Researcher: The target is a GIY-YIG domain-containing protein from Alphaproteobacteria: MKTTIEKTSDLPNLPGAYALVMDLLAPLALPNGERLAPGLYVYAGSARGPGGIRARCGRHVKSAKSVRWHIDRLTNAAGVRAVAAFPDGTECAIADHLIADHGAETPVPGFGSSDCRHCLSHLLKLPAAFDVTGAADLIATACGGSESVIWRCPPTPG

The starting nanobody, numbered sequentially like the target, is: QVQLVESGGGSVQAGGSLRLSCAASGVTSSIYQMGWFRQAPGKQREFVAAIAVNSGNTYYADSVKGRFTITRDNAKNTMYLQMDSLKPEDTAVYYCNALIRVAPGRTELYWGQGTQVTVSS

Structure prediction before any mutation:
Amino acid sequence: MKTTIEKTSDLPNLPGAYALVMDLLAPLALPNGERLAPGLYVYAGSARGPGGIRARCGRHVKSAKSVRWHIDRLTNAAGVRAVAAFPDGTECAIADHLIADHGAETPVPGFGSSDCRHCLSHLLKLPAAFDVTGAADLIATACGGSESVIWRCPPTPG
Amino acid sequence: QVQLVESGGGSVQAGGSLRLSCAASGVTSSIYQMGWFRQAPGKQREFVAAIAVNSGNTYYADSVKGRFTITRDNAKNTMYLQMDSLKPEDTAVYYCNALIRVAPGRTELYWGQGTQVTVSS
């Protein structure tokens, strides 16, 4: 079951997993010496704190945040183009599905997964054949054998 | 049963070279990515290098870029790490890993037992 929403304030106020779709247009240096090439990235995360997925993803979607985590550098640089939310889901299931069936790679092993025994990385780079629309649709349908909620960033006013 | 076996570790003086190998056996399905991590005494395990099997894309930690080269022999399921211009700070136990398909939509991460690299000043 996929539900499309128009505002991030409509994301579930529930614990679970989420995926952020980001389209990086220029190279980005990370503080621990890693470098990201341009490309389409997915960050698989979890939210268990107050406000759940809604609060966590609402923060990720904000532009020009004070950097607290390595993911903030990427979300500030690329912007969040889509969010897929999975109440009661896991970030490892999102990563597994993208790698096993859809050609995703982990250019920064260990990113966001230091506490995870299963995943090599929670930051994934999609093959060049994907665009933002295709990635968002894929994550919403392929990763959520249960209910999913998808938000897409509105087009820039022209 | 999947097994990863590292070899090629040893002692070398600063500025020297070593070549590590990682042979994967018992693999009955797709390997998506192979790579190397290292752990020095008292430090957390850190990423060194990786190779994506299907694309051939390679990824390196900045601390080793330009000095280390990862390659893979597709026919033998063996990955290599050529380490040149070695420094004392490269001293660590080096672990290979492989990310392998175990079912539709499912992967597992396998680790070797590690090989010691010691670089003397």

Modeller: Every structure and effect on binding here is computed from a predicted interface, not measured.

Researcher: Would threonine in place of the binder's Tyr32, lysine in place of Asn57 and phenylalanine in place of Tyr59 mature affinity?

Modeller: No, predicted affinity erodes. Positions 57 and 59 lose their hydrogen bonds to target Glu105, and position 32 loses its hold on target Ala100. Lys57 forms a salt bridge with Glu105 but sits near the like charge of target Lys125. New contacts from binder Arg101 to target Ala100 and Asp101 apparently cannot compensate.

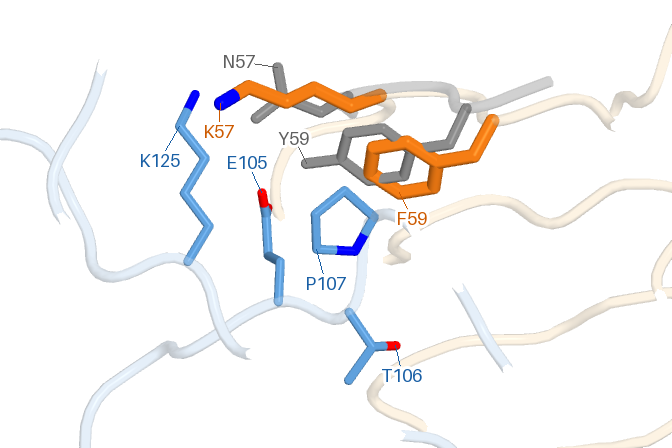
Phenylalanine in place of Tyr59 and lysine in place of Asn57 near target Glu105 and Lys125, with old side chains gray, new ones orange and target residues blue. Throughout, dashed lines are the polar contacts of just the one model drawn; the text goes by what most predictions agree on, which may be fewer bonds.

Researcher: Does aspartate in place of Glu108 bring stronger binding than the starting template?

Modeller: No, predicted binding is about the same, so the template stays. Either acidic side chain only grazes target His118.

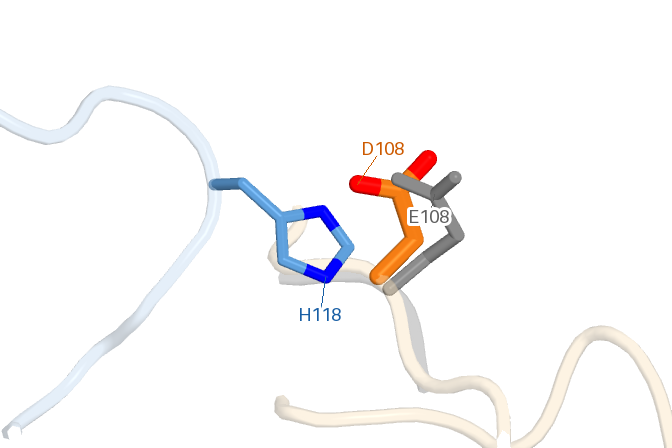
Aspartate in place of Glu108, beside target His118.

Researcher: Does glycine in place of Thr107 improve complementarity?

Modeller: No, modelled binding worsens sharply. Thr107, in CDR3, hydrogen-bonds to target Asp96, rests against target Ala100 and bonds through its backbone to target His118. The variant cannot be placed reliably, perhaps because glycine removes the side chain and loosens the loop.

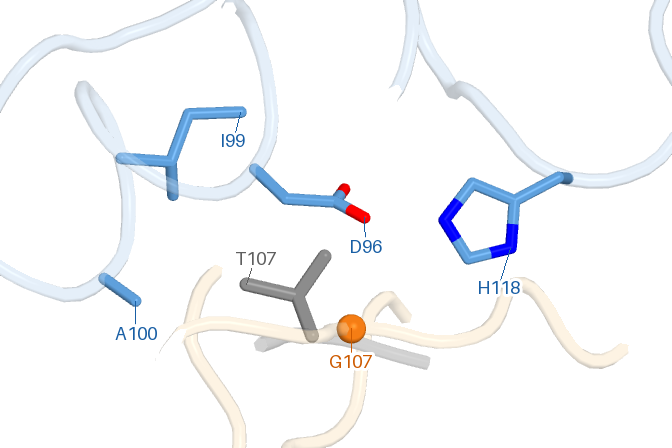
Glycine in place of Thr107, near target Asp96, Ala100 and His118.

Researcher: Is serine in place of Thr107 an improvement?

Modeller: No, it is a predicted step backward. Serine keeps the hydrogen bond to target Asp96 but loses the contacts with target Ala100 and His118, suggesting that threonine's methyl group helps seat the loop.

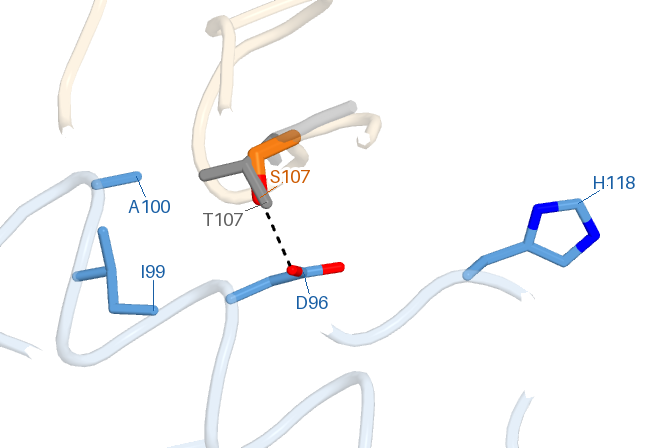
Serine in place of Thr107, near target Asp96, Ala100 and His118.

Researcher: Would leucine in place of Pro104 and phenylalanine in place of Leu109 mature affinity?

Modeller: No, predicted affinity falls steeply, and the binding arrangement becomes uncertain. In the template, Pro104 skims target Asp101 and Leu109 lies against target Leu120. Lost loop stiffness or an oversized ring could be responsible.

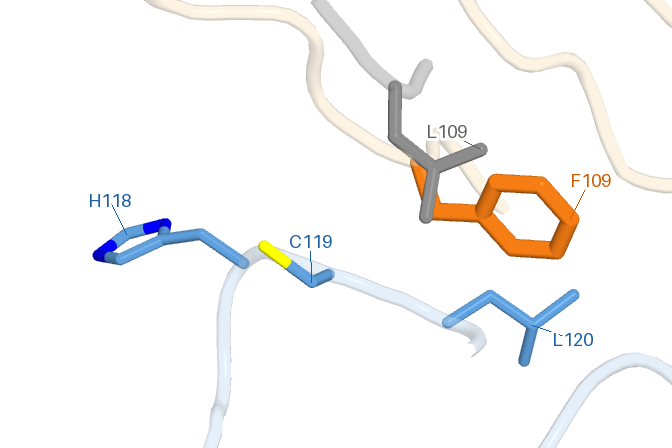
Phenylalanine in place of Leu109, near target His118 and Leu120.

Researcher: Does isoleucine in place of Leu99 strengthen binding?

Modeller: Yes, stronger binding is predicted, and this becomes the template. This CDR3 side chain shifts its packing from target Ile99 to target Leu120. Branching nearer the backbone may suit that hydrophobic patch.

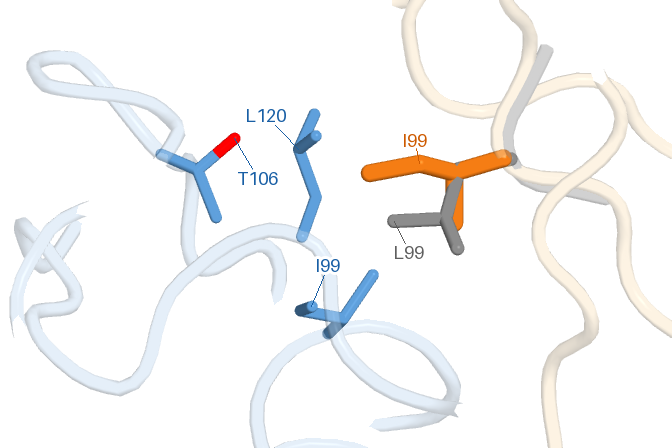
Isoleucine in place of binder Leu99, near target Ile99 and Leu120.

Researcher: Do valine in place of Tyr32, aspartate in place of Tyr59 and leucine in place of Glu108 improve the fit?

Modeller: No, computed binding is far worse, with no dependable structure. The swaps remove aromatic rings that cover target Ile99, Ala100, Glu105 and Pro107. Aspartate may also repel Glu105, to which binder Tyr59 hydrogen-bonds.

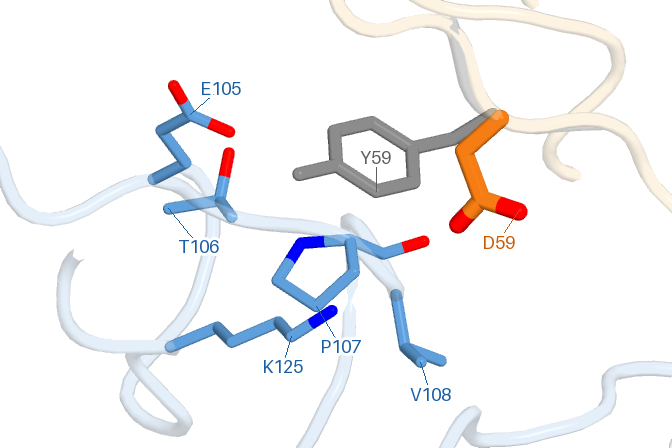
Aspartate in place of Tyr59, overlaid on the template's pose near target Glu105 and Pro107.

Researcher: Is the variant with serine in place of Tyr59 and asparagine in place of Thr107 an improvement?

Modeller: No, it is predicted to be a large step backward, and its placement is unresolved. Serine is probably too short to reach target Glu105 and Pro107, while asparagine may fit poorly where threonine meets target Asp96, Ile99 and Ala100.

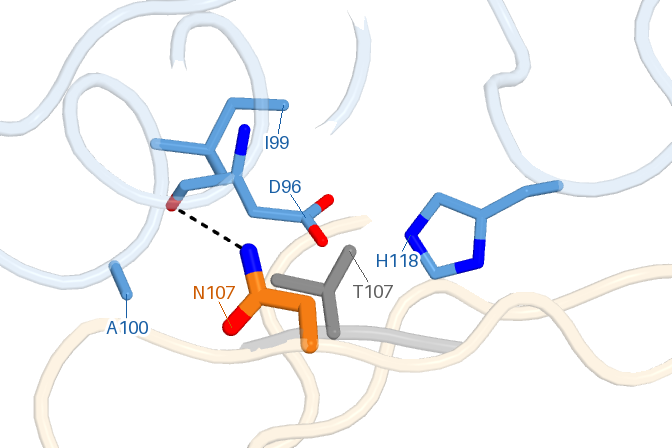
Asparagine in place of Thr107, near target Asp96, Ile99 and Ala100.

Researcher: Would asparagine in place of binder Ile99 and serine in place of Thr107 mature affinity?

Modeller: No, expected affinity erodes badly. Asn99 still touches target Leu120, but brings a polar amide to a greasy surface. Ser107 again keeps only its bond to target Asp96, and binder Tyr32 loses its bond to the target's Ala100 backbone. Gains elsewhere, including a bond from binder Glu108 to target His118, seem insufficient.

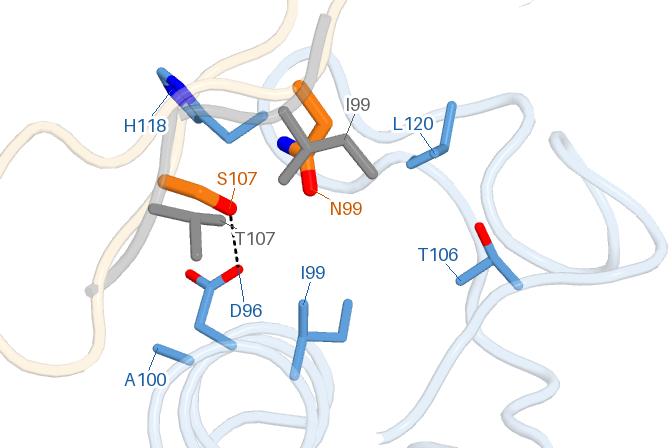
Serine in place of Thr107 and asparagine in place of binder Ile99, near target Asp96 and Leu120.

Researcher: Do arginine in place of Asn54, glycine in place of Arg101 and aspartate in place of Glu108 strengthen binding?

Modeller: Yes, modelled binding strengthens, and all three enter the template. Positions 54 and 101 make no lasting target contact before or after, and 108 still only brushes target His118. Binder Ile99 now reaches target Ile99 as well, so the benefit may be indirect, but the contacts do not single out a swap.

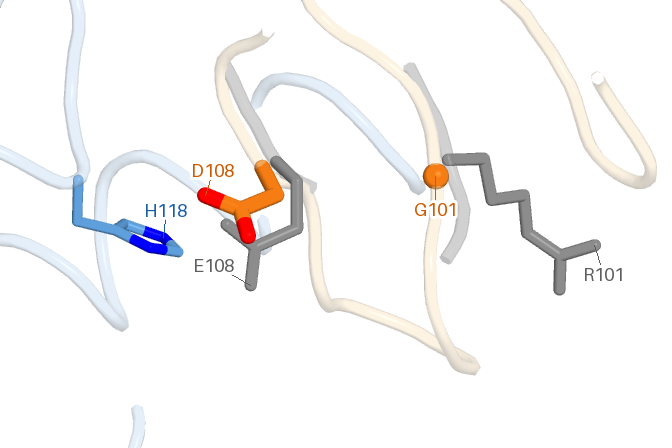
Aspartate in place of Glu108 and glycine in place of Arg101, with target His118.

Researcher: Do threonine in place of Val53 and asparagine in place of Asp108 improve complementarity?

Modeller: Yes, predicted binding improves, and both are carried forward. Neither position gains a contact itself. However, binder Arg54 now hydrogen-bonds to the backbone of target Ile99 and Ala100, and the backbone of binder Gly105 bonds to target Asp101. The loops may settle better against this target helix.

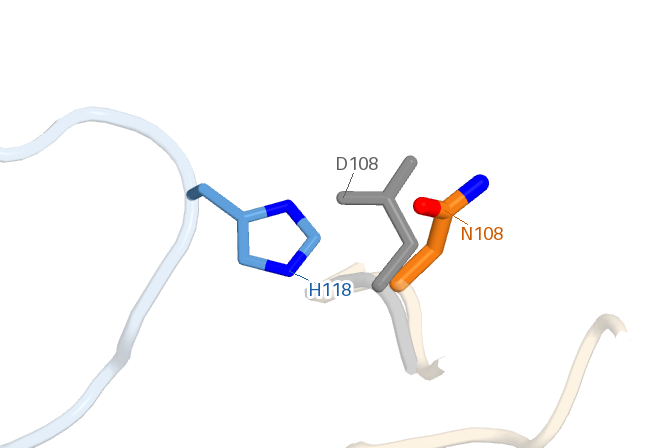
Asparagine in place of Asp108, beside target His118.

Researcher: Is histidine in place of Ala52 an improvement on that template?

Modeller: No, a major setback is predicted. Alanine sits against target Glu105, and histidine also reaches target Thr106. But binder Gln33 and Arg54 lose bonds to the target backbone at Thr106 and Ala100, respectively, suggesting that the ring crowds its neighbours.

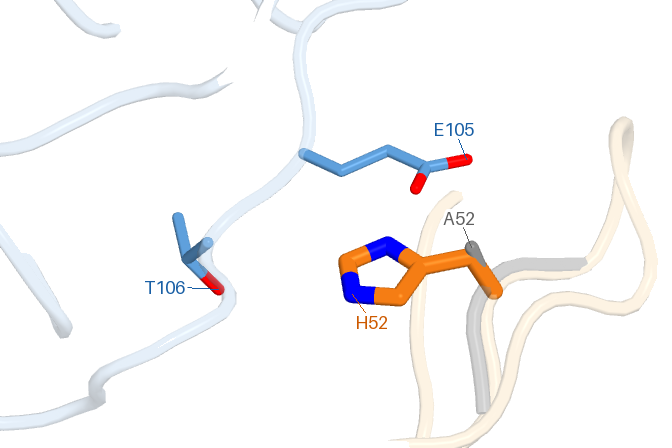
Histidine in place of Ala52, near target Glu105 and Thr106.

Researcher: Would tyrosine in place of Arg54 and valine in place of Gly105 mature affinity?

Modeller: No, computed affinity erodes. Tyrosine offers nothing steady to replace arginine's bonds to the target backbone. Valine leans on target His97 and Asp101, but the hydrogen bond to Asp101 disappears. The added packing seems a poor exchange.

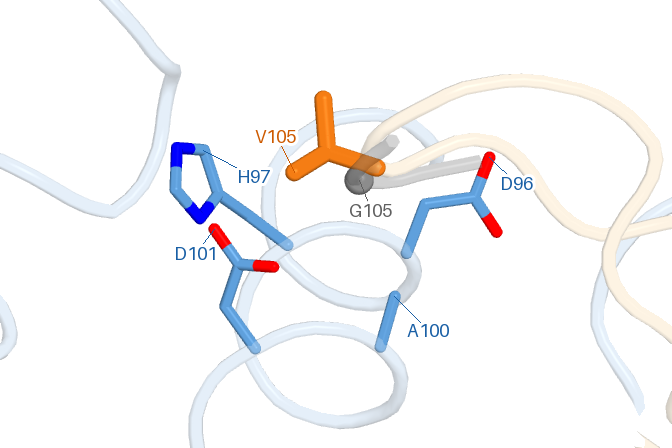
Valine in place of Gly105, near target His97 and Asp101.

Researcher: Do phenylalanine in place of Gln33, glutamine in place of Arg54 and serine in place of Asn97 bring stronger binding?

Modeller: No, predicted binding weakens greatly. Phenylalanine touches target Thr106 and Leu120, but its ring cannot reproduce Gln33's hydrogen bonds to Thr106. Position 54 lets go of the target helix, and position 97 loses its faint touch on target Leu120.

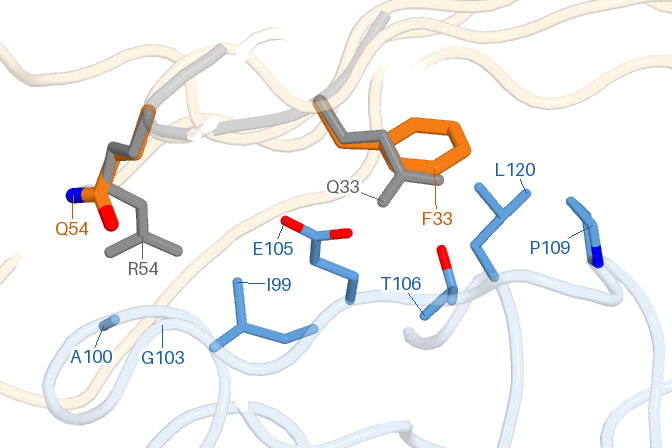
Phenylalanine in place of Gln33 and glutamine in place of Arg54, near target Ala100, Thr106 and Leu120.

Researcher: Do phenylalanine in place of Ser55, arginine in place of binder Ile99 and asparagine in place of Thr107 improve the fit?

Modeller: No, modelled binding is much worse, and no trustworthy complex emerges. Ser55 and Thr107 normally hydrogen-bond to target Glu105 and Asp96, respectively. Besides disturbing those bonds, the variant would probably push a charge against hydrophobic target Ile99 and Leu120.

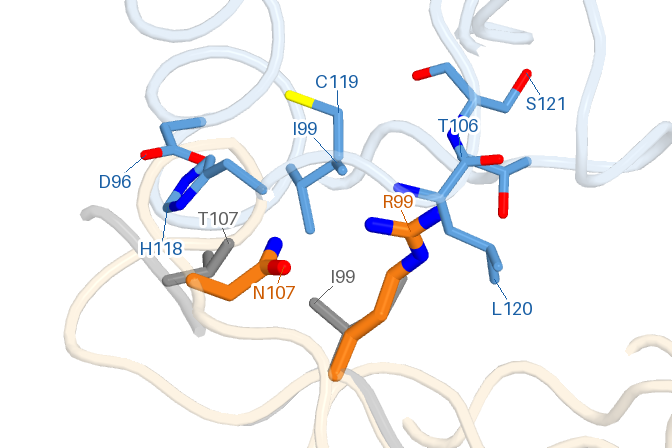
Arginine in place of binder Ile99 and asparagine in place of Thr107, overlaid on the template's pose near target Asp96, Ile99 and Leu120.

Researcher: Are leucine in place of Ser55, valine in place of Arg106 and phenylalanine in place of Asn108 an improvement?

Modeller: No, the prediction is a long step backward. Leucine lacks the hydroxyl that bonds to target Glu105. Position 106 stays marginal, 108 slips away from target His118, and binder Arg54 loses its bonds to the target backbone. The missing hydrogen bonds are a plausible cause.

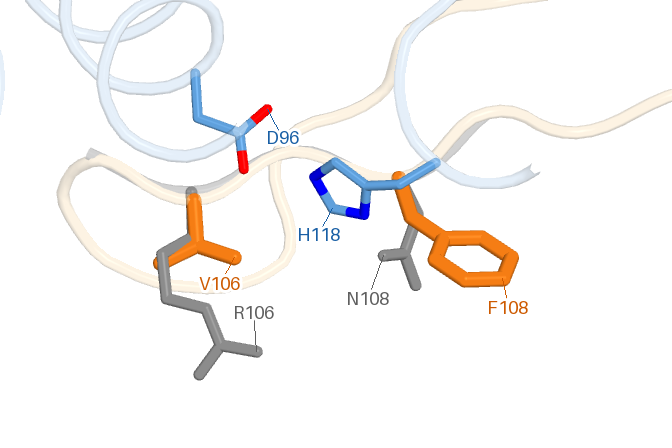
Valine in place of Arg106 and phenylalanine in place of Asn108, with target Asp96 and His118.

Researcher: Would glycine in place of Tyr32, tyrosine in place of Arg54 and histidine in place of Leu109 mature affinity?

Modeller: No, predicted affinity drops heavily, leaving the pose in doubt. Tyr32 and Arg54 hold target Ile99 and Ala100, while Leu109 covers target Leu120, so both patches probably suffer.

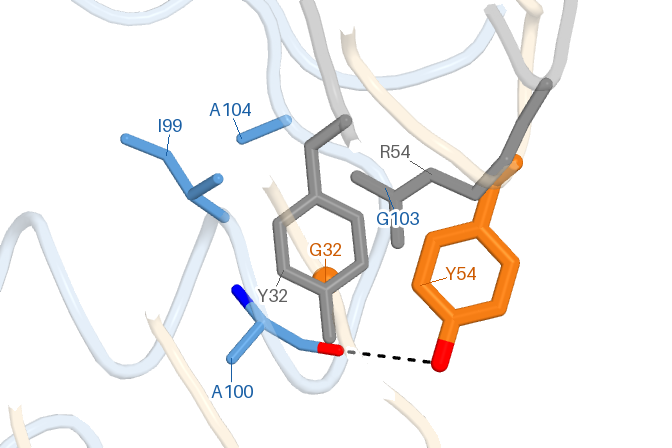
Tyrosine in place of Arg54 and glycine in place of Tyr32, near target Ile99 and Ala100.

Researcher: Do leucine in place of Arg54, arginine in place of Tyr59 and tyrosine in place of Leu109 strengthen binding?

Modeller: No, far weaker binding is expected, and the new contacts cannot be read reliably. Leucine's side chain cannot hydrogen-bond to the target helix, arginine may not replace the ring lying on target Glu105 and Pro107, and tyrosine may crowd target Leu120.

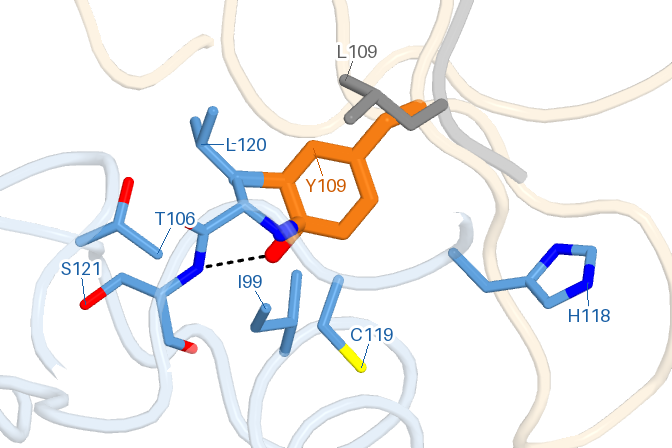
Tyrosine in place of Leu109, near target His118 and Leu120.

Researcher: Which design comes out best overall?

Modeller: It has threonine in place of Val53, arginine in place of Asn54, isoleucine in place of Leu99, glycine in place of Arg101 and asparagine in place of Glu108. It is predicted to bind far better than the start, with a confidently modelled interface: QVQLVESGGGSVQAGGSLRLSCAASGVTSSIYQMGWFRQAPGKQREFVAAIATRSGNTYYADSVKGRFTITRDNAKNTMYLQMDSLKPEDTAVYYCNAIIGVAPGRTNLYWGQGTQVTVSS

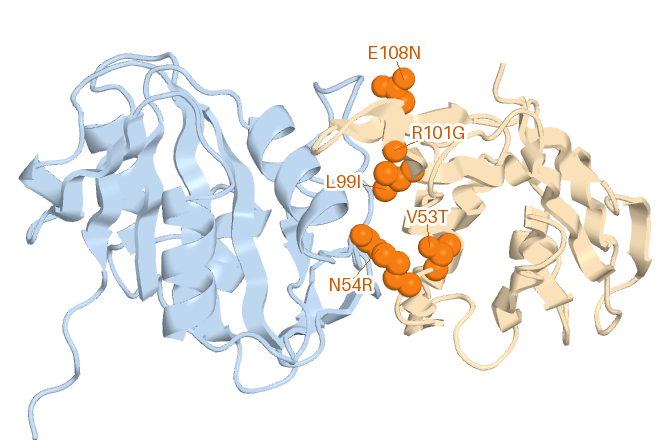
The final complex, with the target pale blue, the binder pale orange and side chains that differ from the start as orange spheres.

Researcher: What does this target want from a binder?

Modeller: The predictions favor hydrophobic cover for target Ile99, Pro109 and Leu120, supplied by the binder's aliphatic Ile99 and Leu109 and aromatic Tyr32, Phe37, Phe47 and Trp111.

They also favor well-placed polar partners. Binder Ser55, Asn57 and Tyr59 hydrogen-bond to target Glu105, binder Gln33 bonds to target Thr106, and binder Asp62 forms a salt bridge with target Arg35. Along the target helix, binder Arg54 holds the backbone, Gly105 meets target Asp101, and Thr107 meets target Asp96.

They argue against trimming Thr107 or adding bulk at binder position 52. Less certainly, since those swaps come in groups, they discourage polar residues at binder position 99, rings at 109, and trading hydrogen bonds for extra packing.